# Designing a minibinder for a CopC domain-containing protein

The target is a CopC domain-containing protein from Alphaproteobacteria.

Target sequence: MTLVRTFLLSALILFGGVGTAFAHAHLLSSVPADRSVVAASPSELTLTFSEGLEIALSGVTLTTAGKQVLPTGKPQLAKDSDKVMVVPVESPLAAGRYRVEWHALSRDGHSSHGAYAFTVRP

Starting binder sequence: SMEAAMRRTRAKAEAFLERFMKKHRASPKLERDLRQILEDFLEMARATGVTTFEAAEPVFLRLLMGAVERDRAQ

The two are predicted to dock like this:
């Protein structure tokens, strides 16, 4: 009884110590998804974030397994959401593994970055 | 060079921020928040290849105004 109450009180202090903080944009999902295998070359990359983005200062770098940087179109917000980045893929992707490095600036002005990968296997 | 461009952008953004904080009579807490916005803005300007402050100034102003609004709302 006493140890459980002490542990729960400590847990409450930890959660209560996280007041109103500005959230960094974190990647929630993508199309193609992280670690996925797709049969067709995508015409665009879709990245869904936890926070709204400043799209002019957000973007991606698309690279092959051989570390060649591929050109992409200009990042844009989805028509119906400021949390969804859409990046055109300007040429068909050959079979292979691809890495997407992303950089996001939230509307609150917090920067974040990360990466994911997918495979094109027709 | 990208380094020279980023040095000039930082100098202009810092000067802009100093005028902004004076105009809005920013508290020490608000100043800390605004300076963090400056650093994240400059990091992302570099990452996205923005080479002049003027190209991103409207975005920077919007970010600063958003912080003022949140501070006023507590």
């Amino acid at each position: 009884m006493t140890l459980v109450r002490t542990f729960l009180l400590s847990a409450l202090i930890l959660f209560g110590g996280v007041g109103t903080a500005f959230a960094h944009a974190h990647l929630l999902s993508s199309v193609p998804a992280d670690r996925s295998v797709v049969a067709a070359s995508p015409s665009e990359l879709t990245l869904t974030f936890s926070e709204g983005l400043e799209i002019a200062l957000s973007g991606v770098t698309l690279t092959t397994a051989g570390k060649q940087v591929l050109p992409t179109g200009k990042p844009q917000l989805a028509k119906d959401s400021d949390k969804v980045m859409v990046v055109p893929v300007e040429s068909p992707l050959a079979a292979g593994r691809y890495r997407v490095e992303w950089h996001a600036l939230s509307r609150d002005g917090h920067s974040s970055h990360g990466a994911y990968a997918f495979t094109v296997r027709p | 060079s990208m380094e020279a461009a980023m040095r000039r952008t930082r100098a202009k953004a810092e000067a802009f921020l100093e005028r902004f904080m004076k105009k809005h009579r920013a508290s020490p807490k608000l100043e800390r928040d605004l300076r963090q916005i400056l650093e994240d803005f400059l990091e992302m300007a570099r990452a996205t290849g923005v080479t002049t402050f003027e190209a991103a100034e409207p975005v920077f102003l919007r970010l600063l105004m958003g912080a003022v609004e949140r501070d006023r709302a507590q």

All structures and outcomes here come from comparing computationally predicted interfaces, not from measurements.

## The target's strands and neighbouring loops

The first mutation, D40Q in the binder's helix 2, ranks far worse than the starting design. Asp40 rests against the target's His110 and Ser111, hydrogen bonding to the serine's backbone and side chain. Gln40 keeps the bonds but loses the packing, which suggests that a longer side chain fits poorly against this strand. The starting design remains the current lead.

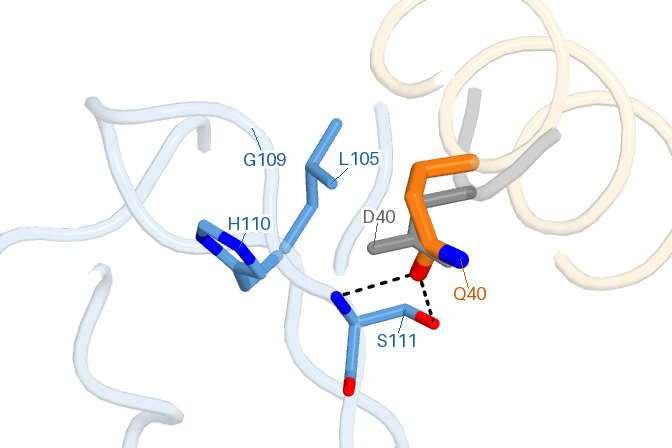
D40Q, with the old side chain in gray, the new one in orange, and the target's Leu105, Gly109, His110 and Ser111 in blue. These views use one predicted model apiece and draw its polar contacts as dashes; the text goes by what most predictions agree on, which may be fewer bonds.

In helix 3, R62H also ranks far worse. Arg62 forms a salt bridge with the target's Glu54, despite lying near the like charge of target Arg107. The shorter, mostly neutral histidine only grazes Glu54, and binder Leu63 loses contact with Arg107. These losses probably outweigh any relief from repulsion.

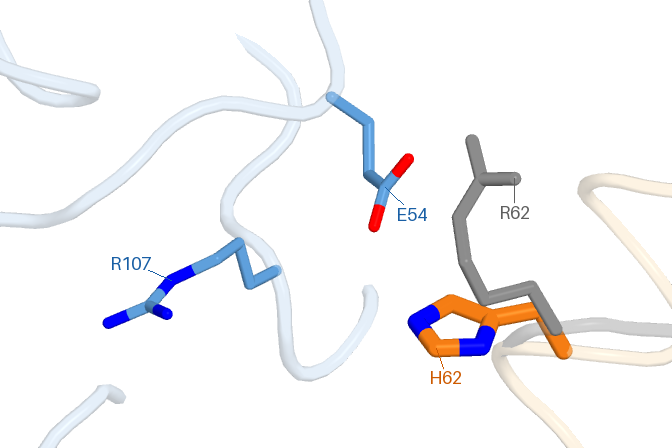
R62H beside the target's Glu54 and Arg107.

A47N, in helix 2, gives a design that ranks worse than the current lead. Ala47 scarcely reaches the target's His103, whereas Asn47 packs against it. The added contact does not explain the decline, though partly burying a polar amide may carry a cost.

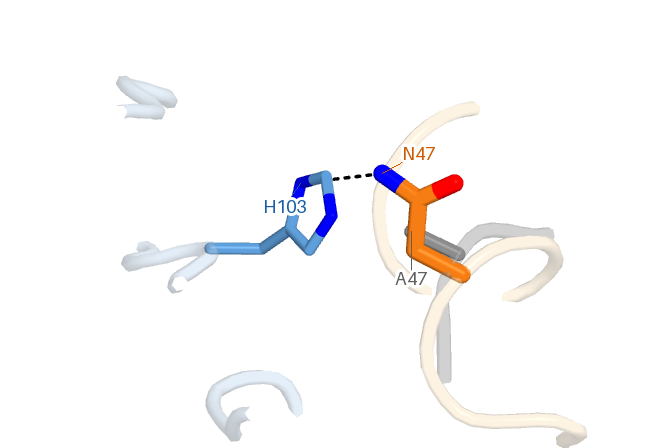
A47N next to the target's His103.

One residue along, T48L likewise ranks worse. Thr48 sits against Leu57 and Ser58 in a target loop. Leucine extends this contact to target Gly59, and the binder's Ala56 and Val59 now meet Leu57. However, binder Asp40 loses its bond to the backbone of target Ser111, and binder Leu63 leaves target Arg107. The extra bulk seems to shift the binder at the expense of contacts elsewhere.

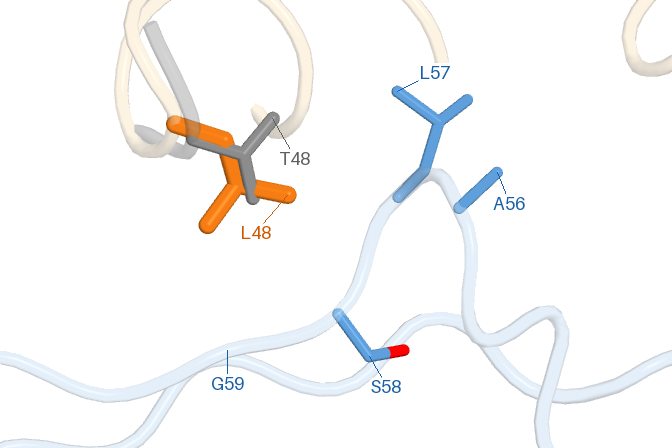
T48L near the target's Leu57, Ser58 and Gly59, with the old binder laid onto the new pose.

## Packing around the target's Leu57 and Gly109

With M44I, the design ranks far worse. Met44 reaches from helix 2 to the target's Leu57 and across the strand residues His103, Ala104, Leu105 and Ser111. With isoleucine, the binder cannot be placed reliably, so there are no new contacts to interpret. Plausibly, a shorter, branched side chain cannot cover the surface that flexible methionine spans.

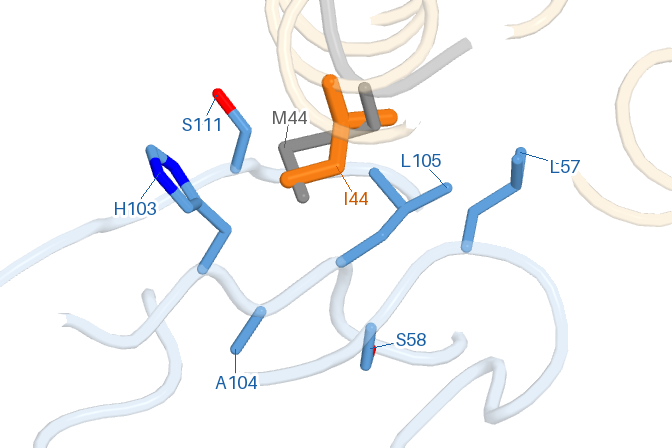
M44I among the target's Leu57, His103, Ala104, Leu105 and Ser111.

The mutation F41I ranks worse than the current lead. Phenylalanine and isoleucine each touch the target's Leu57 from helix 2, and in the variant binder Val59 joins them. Next door, however, Asp40 loses its packing against target His110 and its hydrogen bonds to target Ser111. The aromatic ring may help hold the helix in position along the strand.

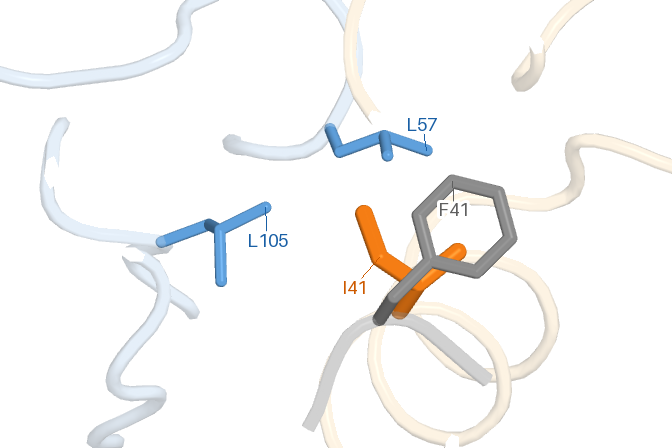
F41I with the target's Leu57 and Leu105.

A turn earlier in the helix, I37H produces a far worse ranking. Ile37 only brushes the target's Asp108 and Gly109, while His37 presses against Gly109 and hydrogen bonds to its backbone. The binder's Ala56 and Val59 gain contact with target Leu57, but its Asp40 loses target His110 and the Ser111 backbone bond, and its Leu63 loses target Arg107. Accommodating the polar ring appears to disturb the wider fit.

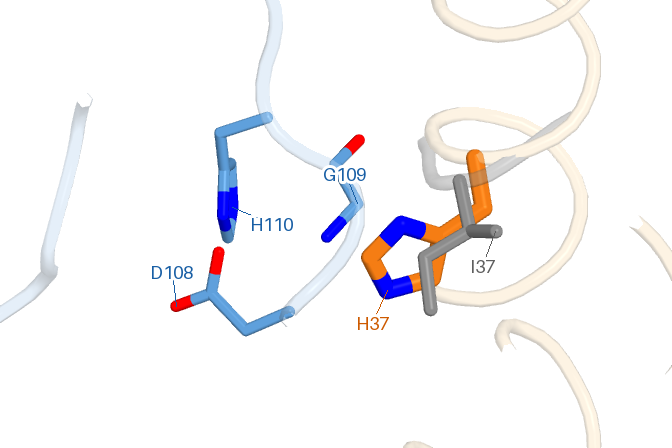
I37H alongside the target's Asp108, Gly109 and His110.

L63M, in helix 3, ranks far worse too. Leu63 nestles against the target's Glu54, Arg107 and Gly109, and with methionine the predicted arrangement becomes uncertain. Both residues are hydrophobic, so leucine's compact, branched shape probably matters here.

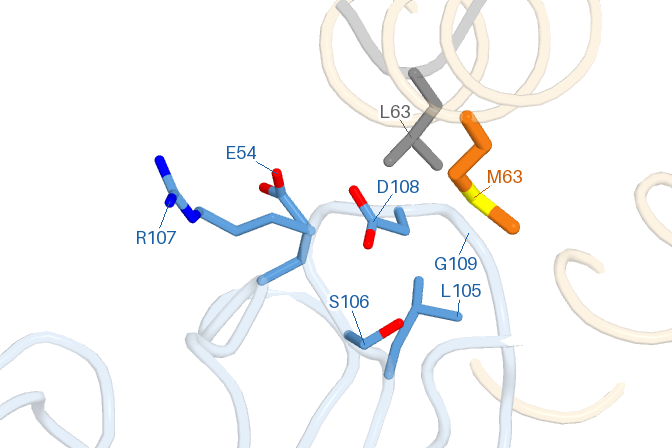
L63M with the target's Glu54 and the stretch from Leu105 to Gly109.

Back in helix 2, T48I ranks worse than the current lead. Ile48 touches the target's Leu57 and Ser58 just as threonine does, so the contacts offer no explanation. Taken with T48L, the result suggests that larger, purely hydrophobic side chains suit this site poorly.

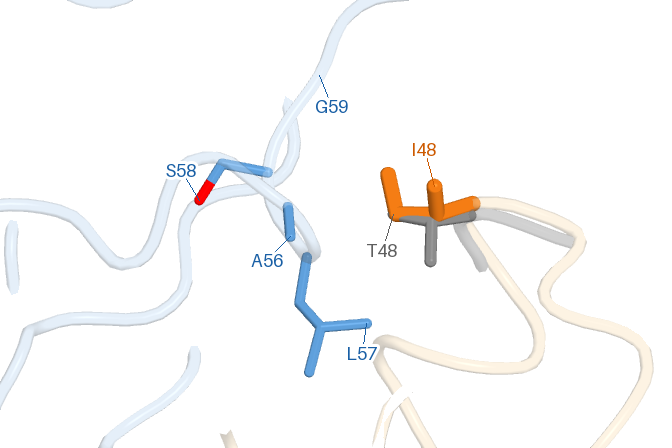
T48I beside the target's Ala56, Leu57, Ser58 and Gly59.

## The target's charged loops and the adjoining strand face

The design carrying L63E ranks far worse. Leucine's packing against the target's Glu54, Arg107 and Gly109 gives way to a complex too uncertain to read. A likely difficulty is that glutamate brings a negative charge into a packed site beside the acidic Glu54.

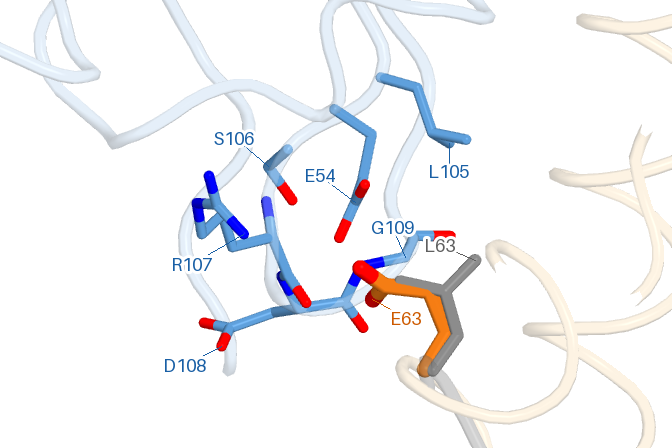
L63E laid onto the earlier design's pose, near the target's Glu54, Arg107 and Gly109.

R70I, toward the end of helix 3, also ranks far worse. Arg70 lies against the target's loop residue Asp108, whereas the isoleucine variant has no dependable predicted placement. Arginine's reach and positive charge may both suit this acidic spot, although the modelled contact is packing rather than a salt bridge.

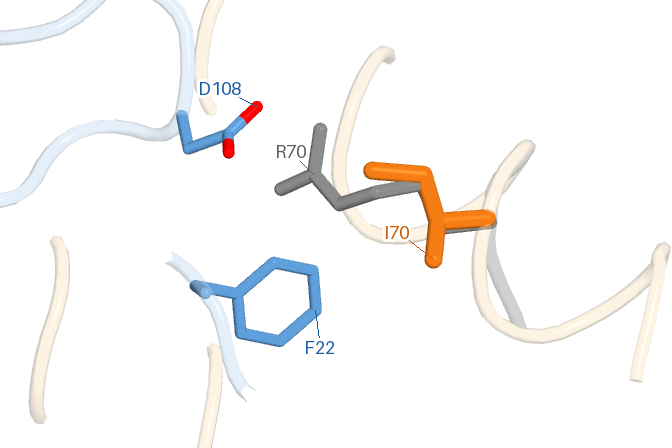
R70I laid onto the earlier design's pose, with the target's Phe22 and Asp108.

At the same position, R70H again ranks far worse than the current lead. The contact with target Asp108 disappears, and His70 finds no consistent partner. This supports the inference that the site needs a long, positively charged side chain.

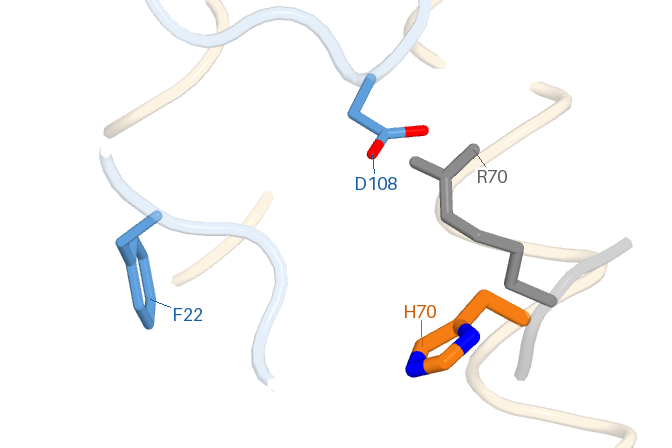
R70H with the target's Phe22 and Asp108.

M44L yields a far worse design in the ranking. In place of methionine's broad contact with the target's Leu57 and strand face, there is again no trustworthy arrangement of the chains. Since neither leucine nor isoleucine can substitute, length and flexibility seem to matter beyond hydrophobicity alone.

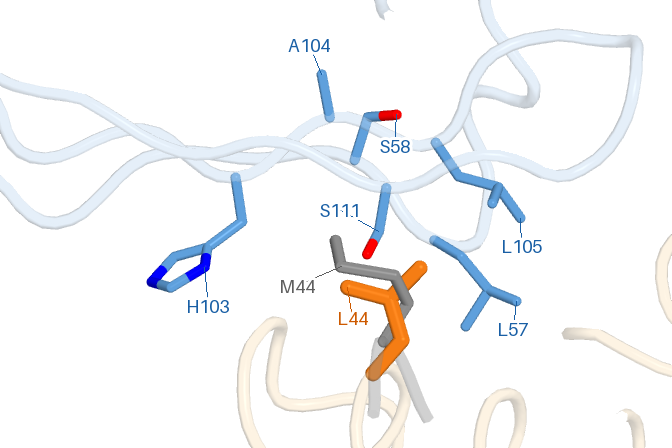
M44L among the target's Leu57, His103, Ala104, Leu105 and Ser111.

## Along the binder's helix 2

Q36R ranks better than the starting design. Gln36 has no lasting contact with the target, but Arg36 lies against the target's His110 and hydrogen bonds to the backbone of Asp108 and Gly109. Arginine is long and rich in hydrogen bond donors, which probably lets it reach carbonyl groups where the loop joins the strand. This design becomes the current lead, and Q36R is carried forward.

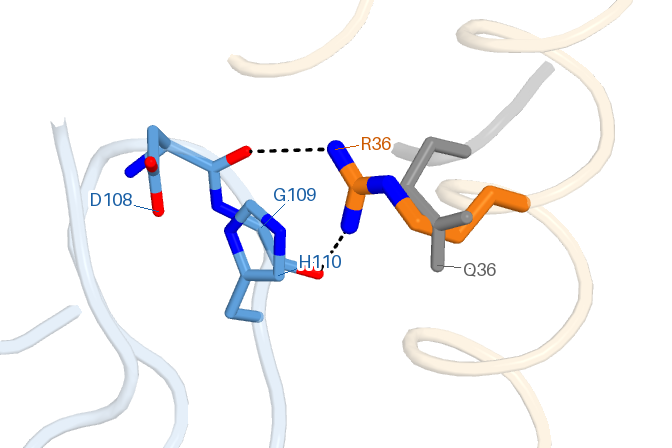
Q36R beside the target's Asp108, Gly109 and His110.

Adding T48S makes the design rank better still. Where threonine packs against the target's Leu57 and Ser58, serine keeps the Leu57 contact and hydrogen bonds to that residue's backbone and to target His103. Removing the methyl group may let the hydroxyl settle between these partners, apparently outweighing the loss of binder Arg36's bond to target Asp108. The current lead now carries Q36R and T48S.

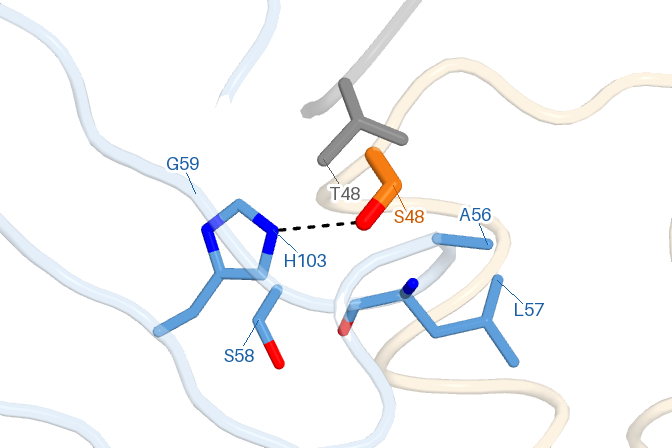
T48S with the target's Leu57, Ser58 and His103.

E43Q leaves the ranking essentially unchanged. Glutamate and glutamine each hydrogen bond to the target's Ser111, so the negative charge at binder position 43 appears dispensable. The mutation is not kept.

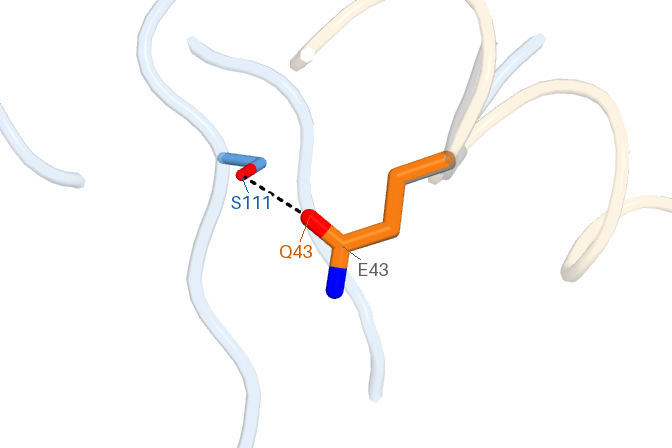
E43Q next to the target's Ser111.

D40A ranks about level with the current lead. Alanine gives up aspartate's hydrogen bonds to target Ser111 and only skims that residue, Leu105 and Gly109. Binder Leu63 also loses target Gly109, but binder Arg36 regains its bond to the target's Asp108 backbone and adds one to His110, which may compensate. Position 40 seems to tolerate shrinking better than lengthening, although D40Q is assessed without Arg36 or Ser48. The current lead keeps Asp40.

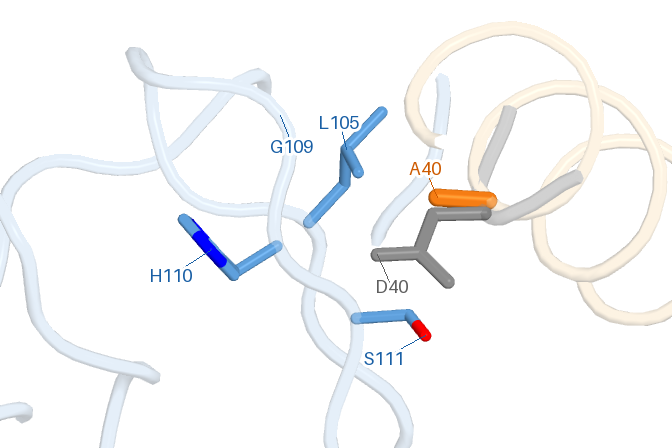
D40A with the target's Leu105, Gly109, His110 and Ser111.

With I37S, the design ranks far worse than the current lead. Isoleucine's light touch on the target's Asp108 and Gly109 vanishes, and its neighbours suffer: Arg36 loses its hold on target Gly109 and His110, and Asp40 loses its bond to the backbone of target Ser111. Together with I37H, this suggests that Ile37 supports the surrounding interface despite making little contact itself.

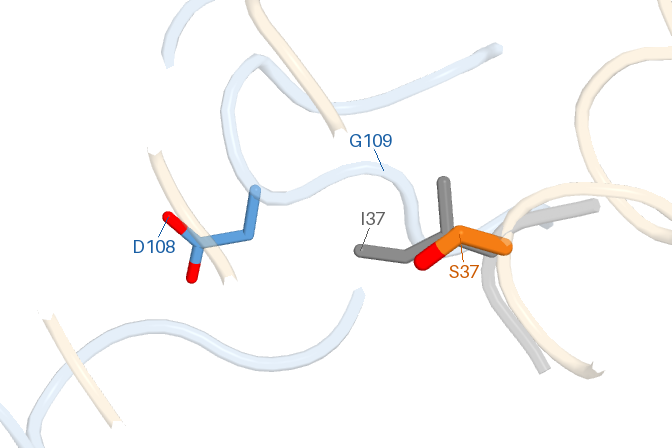
I37S near the target's Asp108 and Gly109.

## The whole interface

The best design overall combines Q36R and T48S. It ranks far better than the starting design, and its interface is predicted with confidence.

Final binder sequence: SMEAAMRRTRAKAEAFLERFMKKHRASPKLERDLRRILEDFLEMARASGVTTFEAAEPVFLRLLMGAVERDRAQ

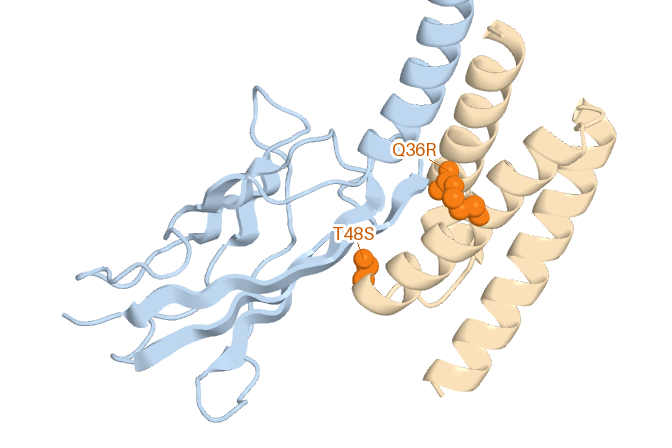
The final complex, with the target in pale blue, the binder in pale orange, and the side chains changed by Q36R and T48S as orange spheres.

For this target, the predictions favor a helix 2 with a hydrophobic centre flanked by hydrogen bonding residues. At the centre, flexible Met44 spans the target's Leu57 and strand face, aromatic Phe41 meets Leu57, and Ile37 appears to steady its neighbours. On one side, a long donor, Arg36, reaches the target's Gly109 and His110. On the other, the small hydroxyl side chain of Ser48 links the target's Leu57 backbone and His103. Facing target Ser111 there is some freedom: in the final design, binder position 40 accepts aspartate or alanine, and position 43 glutamate or glutamine.

On helix 3, the predictions favor Arg62 and Arg70 opposite the target's acidic Glu54 and Asp108, with Leu63 packed between those loops. They disfavor histidine in place of either arginine, isoleucine at binder position 70, and methionine or glutamate at 63. On helix 2, they argue against histidine or serine at 37, glutamine at 40, isoleucine at 41, branched side chains at 44, asparagine at 47 and bulky hydrophobic residues at 48.